# Mutating a nanobody against proteasome assembly chaperone 3

The target, proteasome assembly chaperone 3 from Diptera: MYNIRVLKMKDSVLLYIGQDKAESFDEMAVAMPNANNASEVIGTTIIGPPDGSGAQDLAQRLAKKLKKQVYLSLGSSVPNDRIVRPSIEKKIFDDIKNNIECF

The starting nanobody, numbered sequentially rather than by an antibody scheme: QVQLQESGGGLVQPGGSLRLSCAASGFTFPILGMGWFRQAPGKEREFVAASDWSDGSTNYADSVKGRFTISTDNAKNTVYLQMNSLNSGDTAVYYCAAYEIDRSGLLTFSVKQYWGQGTQVTVSS

Every structure and outcome here is a model's prediction, not a laboratory measurement.

Step 1. We change T to I at binder position 108 in CDR3, where threonine hydrogen-bonds to the target's Y2 backbone and, through its own backbone, to K91. The mutation is predicted to be harmful, so we keep the starting design as the parent. No reliable pose emerges, but a larger, nonpolar side chain may sit poorly against the target's exposed backbone.

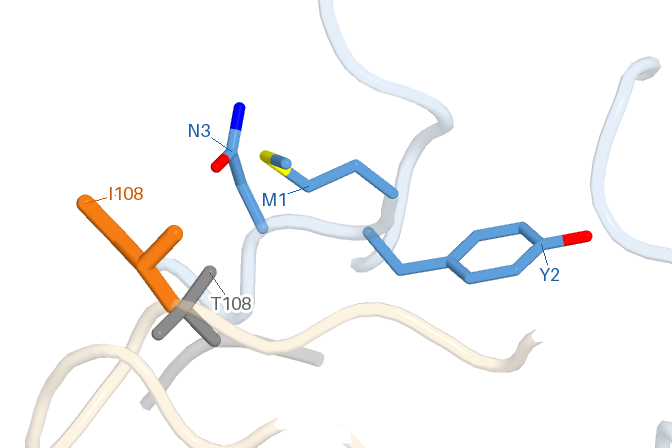
T to I at position 108 near target M1, Y2 and N3, with the old side chain gray, the new one orange and target residues blue. These views use one predicted model apiece and draw its polar contacts as dashes; the description keeps to bonds found in a majority of the models.

Step 2. Next is Y to G at position 99, a CDR3 tyrosine resting on the target's I83 and V84. This variant underperforms in silico and is dropped. The model cannot place it with confidence, plausibly because glycine leaves those hydrophobic residues uncovered and loosens the loop.

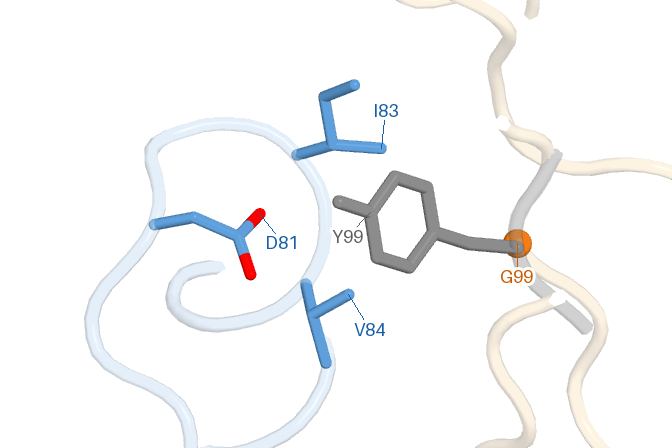
Y to G at position 99, overlaid on the parent's pose, with target D81, I83 and V84.

Step 3. We pair F to Y at position 109 with S to N at 110. F109 bonds backbone to backbone with target Y2 and nestles among Y2, I4, I17, I88 and K91, while S110 grazes M1. The pair is less likely to bind, by the model, and the parent stays. The pose is uncertain. Burying a hydroxyl in that greasy pocket could be costly, though either mutation might be responsible.

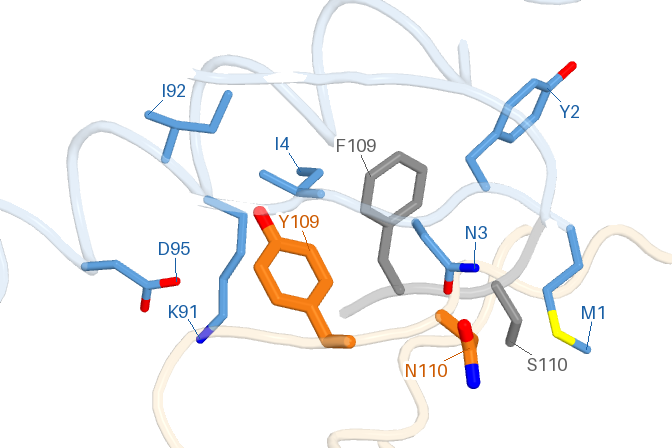
F to Y at position 109 and S to N at 110, with target residues including M1, Y2, I4 and K91.

Step 4. Now we try S to D at position 54 in CDR2 and L to F at 107 in CDR3. S54 has no lasting partner; L107 pairs with the target's I4 backbone and touches I4, V6 and D95. The combination outperforms in silico and becomes the parent. D54 forms a salt bridge with target K90, and F107 keeps the backbone pairing while leaving V6 for N99, C102 and F103. Charge pairing and broader packing may both contribute, outweighing contacts lost by binder L106 and T108.

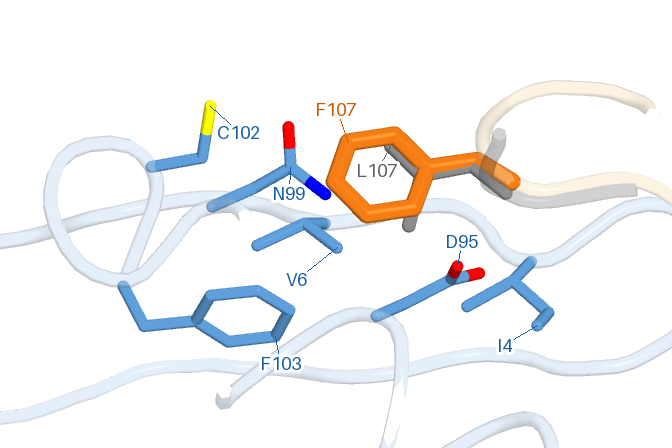
L to F at position 107 among target I4, V6, D95, N99, C102 and F103.

Step 5. Position 105 in CDR3 goes from G to A. Its backbone hydrogen-bonds to target K91. The mutation is predicted to be harmless, but without a gain we leave it behind. Alanine keeps the bond, and there seems to be room for its methyl group.

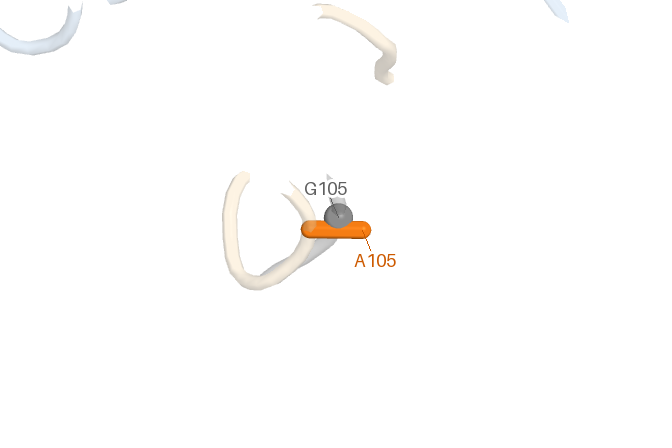
G to A at position 105, with no target residue close enough to draw.

Step 6. We combine N to D at position 59 in CDR2 with L to R at 106 in CDR3. N59 hydrogen-bonds to target R82, and L106 only brushes N99. By the model, this design is far more likely to bind, and we adopt it. D59 makes a salt bridge with R82, R106 hydrogen-bonds to N99, and the binder's D52 and D55 gain salt bridges to target K90. Acids meeting basic residues offer a likely explanation, but we cannot divide the credit between the mutations.

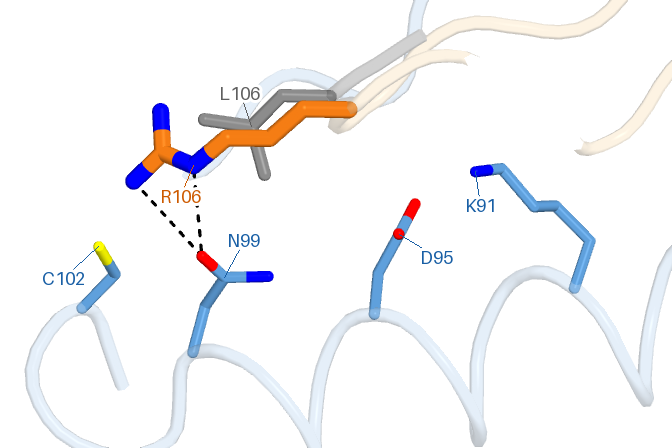
L to R at position 106 beside target K91, D95, N99 and C102.

Step 7. Here we make F to W at position 107 and F to I at 109. The first ring lies between target I4 and F103; the second occupies the pocket containing I17. The result is predicted to be very harmful, and the parent stands. W107 adds V6 but loses its backbone bond to D95, and I109 reaches neither I4 nor I17. Binder F37 and F47 also leave target I83, suggesting that the altered shapes disturb the wider fit.

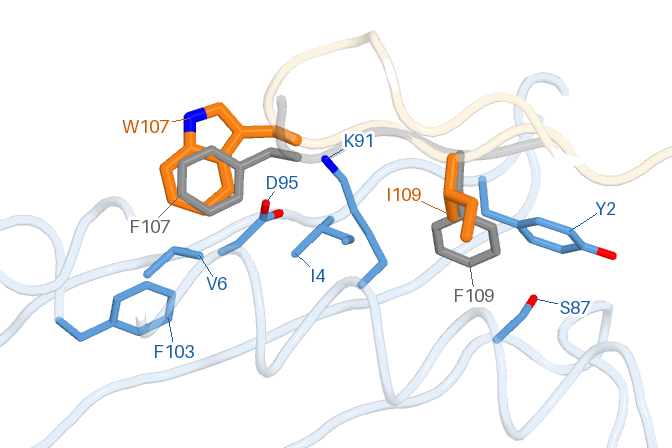
F to W at position 107 and F to I at 109, with target residues including Y2, I4, D95 and F103.

Step 8. We take G to E at position 35 in CDR1 and T to N at 108. G35 skims target I83, and the T108 backbone bonds to K91. The pair underperforms in silico and is set aside. E35 gains a salt bridge to target R82 but sits near the like-charged D81, while N108 trades K91 for M1. Binder F37 and F47 lose I83, so crowding and repulsion may outweigh the new bridge.

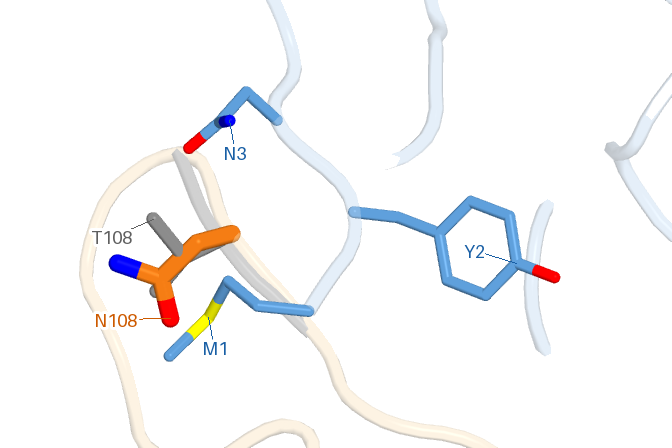
T to N at position 108 near target M1, Y2 and N3.

Step 9. Also in CDR1, we change G to D at position 33, which has only glancing contact with target I83. This is predicted to be helpful, giving us a new parent. D33 hydrogen-bonds to target S87, and binder I101 settles against V84. The benefit may come from having a compact side chain where glycine leaves a gap.

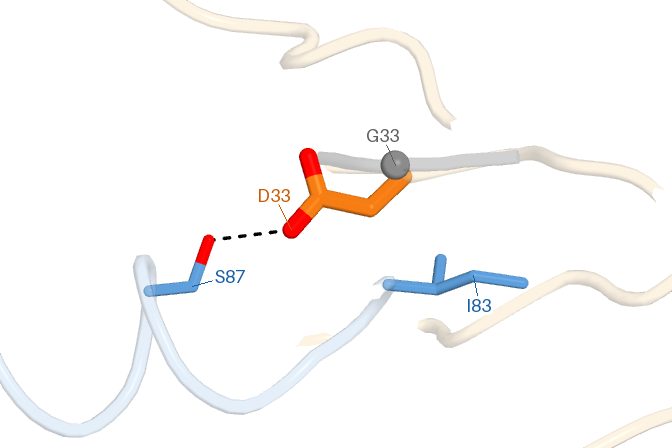
G to D at position 33 beside target I83 and S87.

Step 10. We try F to G at position 109, whose ring sits among target Y2, I4, I17, I88 and K91. The variant is much less likely to bind, by the model, so we keep the parent. The backbone bond to Y2 survives, but all the packing there disappears. Backbone pairing apparently cannot make up for an empty hydrophobic pocket.

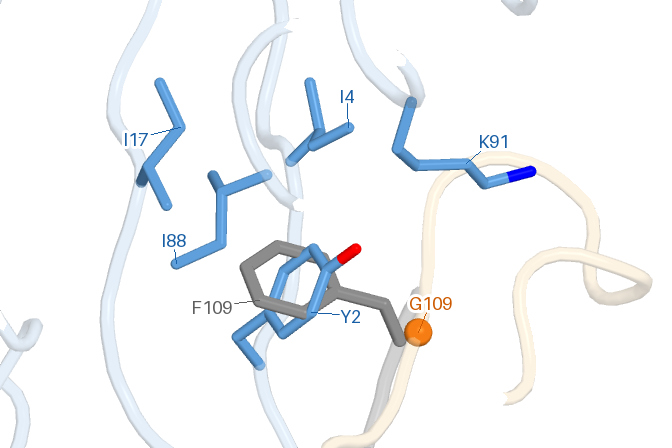
F to G at position 109, with target Y2, I4, I17, I88 and K91.

Step 11. Further along CDR3 come V to R at position 111 and Q to N at 113. V111 leans on target Y2 and P79, while Q113 hardly meets D81. Together they underperform badly in silico and are discarded. With no dependable pose, we can only suspect that a long, charged arginine fits valine's nonpolar site poorly.

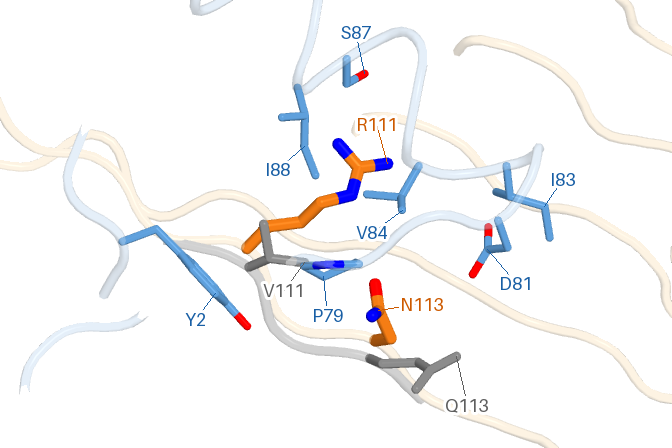
V to R at position 111 and Q to N at 113, overlaid on the parent's pose, with target residues including Y2, P79 and D81.

Step 12. We make F to I at position 109 on its own, replacing the ring that reaches target I4 and I17. The prediction is that it is harmful, and the parent is unchanged. Isoleucine holds Y2, I88 and K91 and adds S87, but misses I4 and I17. Being hydrophobic seems insufficient without phenylalanine's reach.

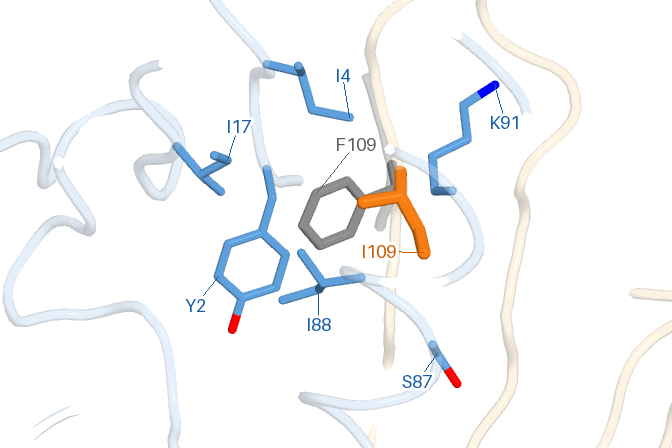
F to I at position 109, with target Y2, I4, I17, S87, I88 and K91.

Step 13. We pair G to S at position 35, which grazes target I83, with G to A at 105, whose backbone bonds to K91. The model finds this design far less likely to bind, and we drop it. It has no convincing pose. Since A105 is tolerated in step 5, albeit in an earlier parent, suspicion falls on position 35, which may have little room for a side chain.

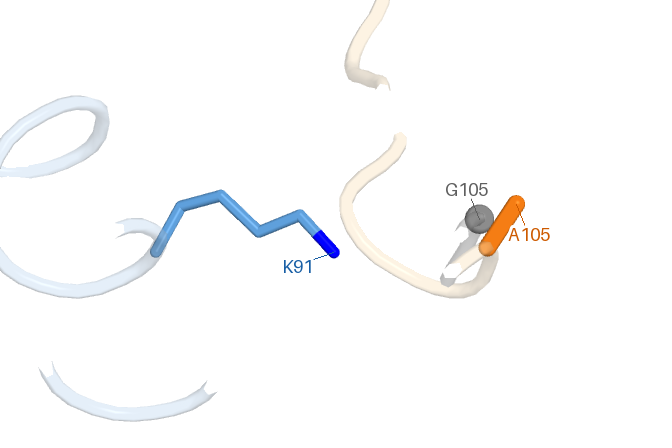
G to A at position 105 near target K91.

Step 14. Next we make D to N at position 59 and R to P at 106. D59 has its salt bridge with target R82, and R106 bonds to and lies against N99. The variant underperforms in silico, so both parent residues stay. Binder N59 manages only a hydrogen bond to R82, and P106 just brushes K91 and D95. Either loss could matter, as could proline's constraint on the loop.

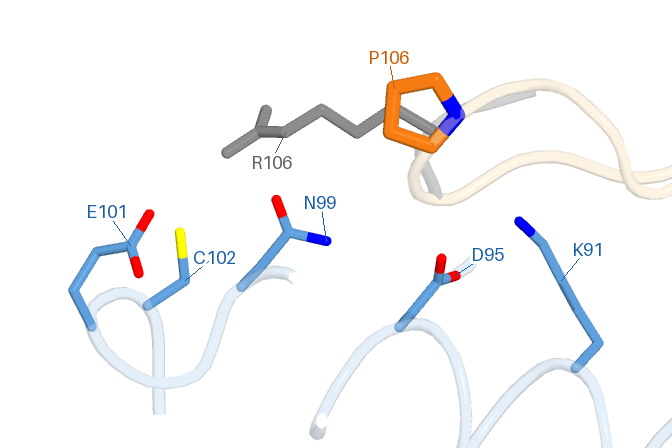
R to P at position 106, with target K91, D95, N99, E101 and C102.

Step 15. We change D to L at position 54 and R to A at 103. D54 now only skims target K90, while R103 in CDR3 rests on K91 and bonds to it through the backbone. The pair is predicted to be harmful and goes no further. L54 lies against K90 and A103 keeps its K91 contacts, but binder D52 loses its salt bridge to K90. A weakened acidic cluster is one possible cause.

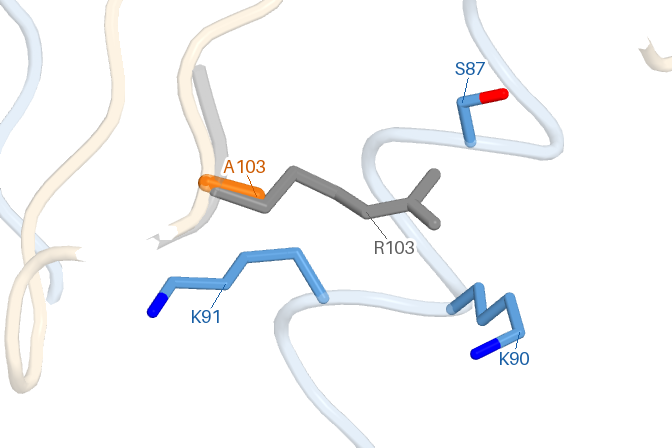
R to A at position 103 near target S87, K90 and K91.

Step 16. We combine D to N at position 33 with R to L at 106, residues that hydrogen-bond to target S87 and N99 respectively. By the model, binding is less likely, and we retain the parent. N33 keeps S87 and adds contacts with I83, whereas L106 nearly loses N99. That points toward the loss of arginine, although the missing charge at 33 could also count.

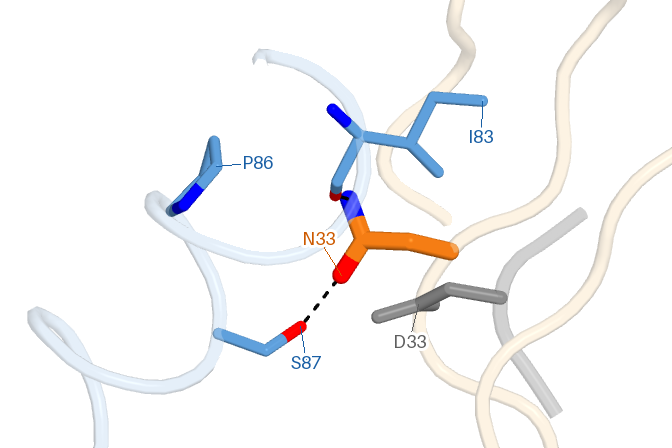
D to N at position 33 beside target I83, P86 and S87.

Step 17. Position 103, which rests on target K91, goes from R to H. The variant performs about like the parent in silico and is not adopted. Histidine preserves both the packing and the backbone bond, suggesting that arginine's charge is dispensable here.

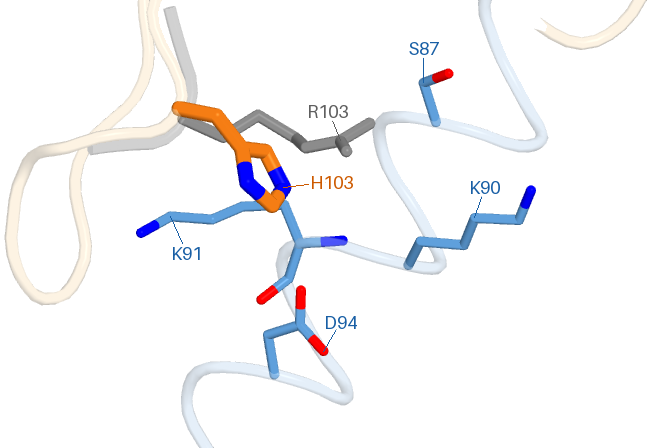
R to H at position 103, with target S87, K90, K91 and D94.

Step 18. We try D to P at position 33, which bonds to target S87, and S to N at 110, which brushes M1. The pair is predicted to be harmless, with no advantage, so the parent remains. P33 exchanges the S87 bond for packing on I83, and N110 bonds to the M1 backbone. These gains may offset the loss, or the S87 bond may simply not be essential.

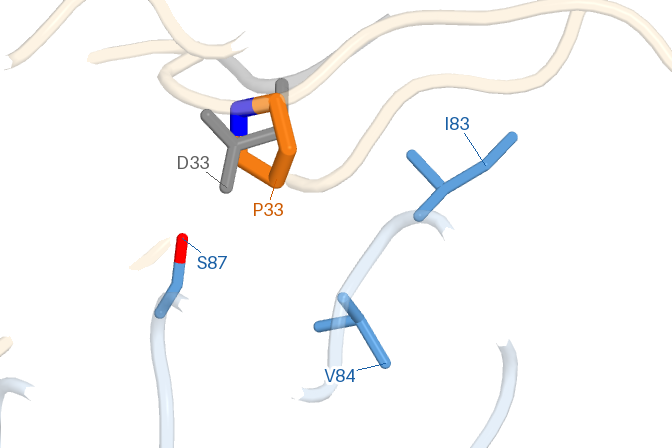
D to P at position 33, with target I83, V84 and S87.

The best design comes from step 9. It carries D33, D54, D59, R106 and F107, has a confidently modelled interface, and is predicted to be far more likely to bind than the start.

Its sequence: QVQLQESGGGLVQPGGSLRLSCAASGFTFPILDMGWFRQAPGKEREFVAASDWDDGSTDYADSVKGRFTISTDNAKNTVYLQMNSLNSGDTAVYYCAAYEIDRSGRFTFSVKQYWGQGTQVTVSS

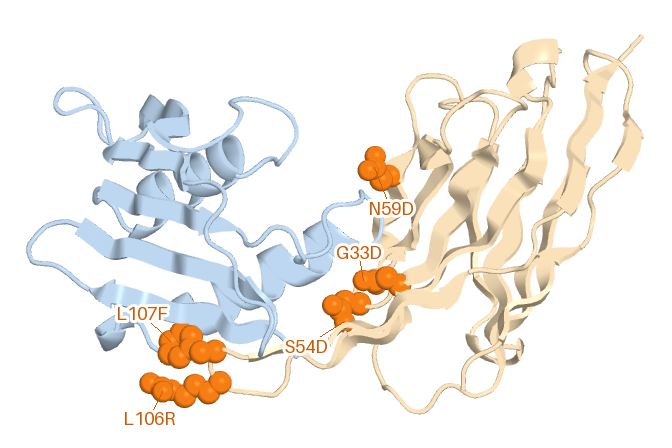
The final complex, with the target pale blue, the binder pale orange and side chains that differ from the start as orange spheres.

So what does this target want? The predictions favor a CDR3 that pairs its backbone with target Y2 and I4 and presents phenylalanines at 107 and 109, the latter reaching I17. They favor binder Y99, F37 and F47 around target I83, and a small nonpolar residue at 111. They also favor acids at binder 52, 54 and 55 near target K90 and at 59 facing R82, with arginine at 106 toward N99, although the mutations at 54, 59, 106 and 107 are tested only in pairs.

At binder position 33, aspartate is preferred to glycine, and proline may also serve, while 103 accepts histidine. The predictions argue against shrinking the side chains at 99 or 109, against isoleucine at 108 and, less certainly, against any side chain at 35 or a long, charged one at 111.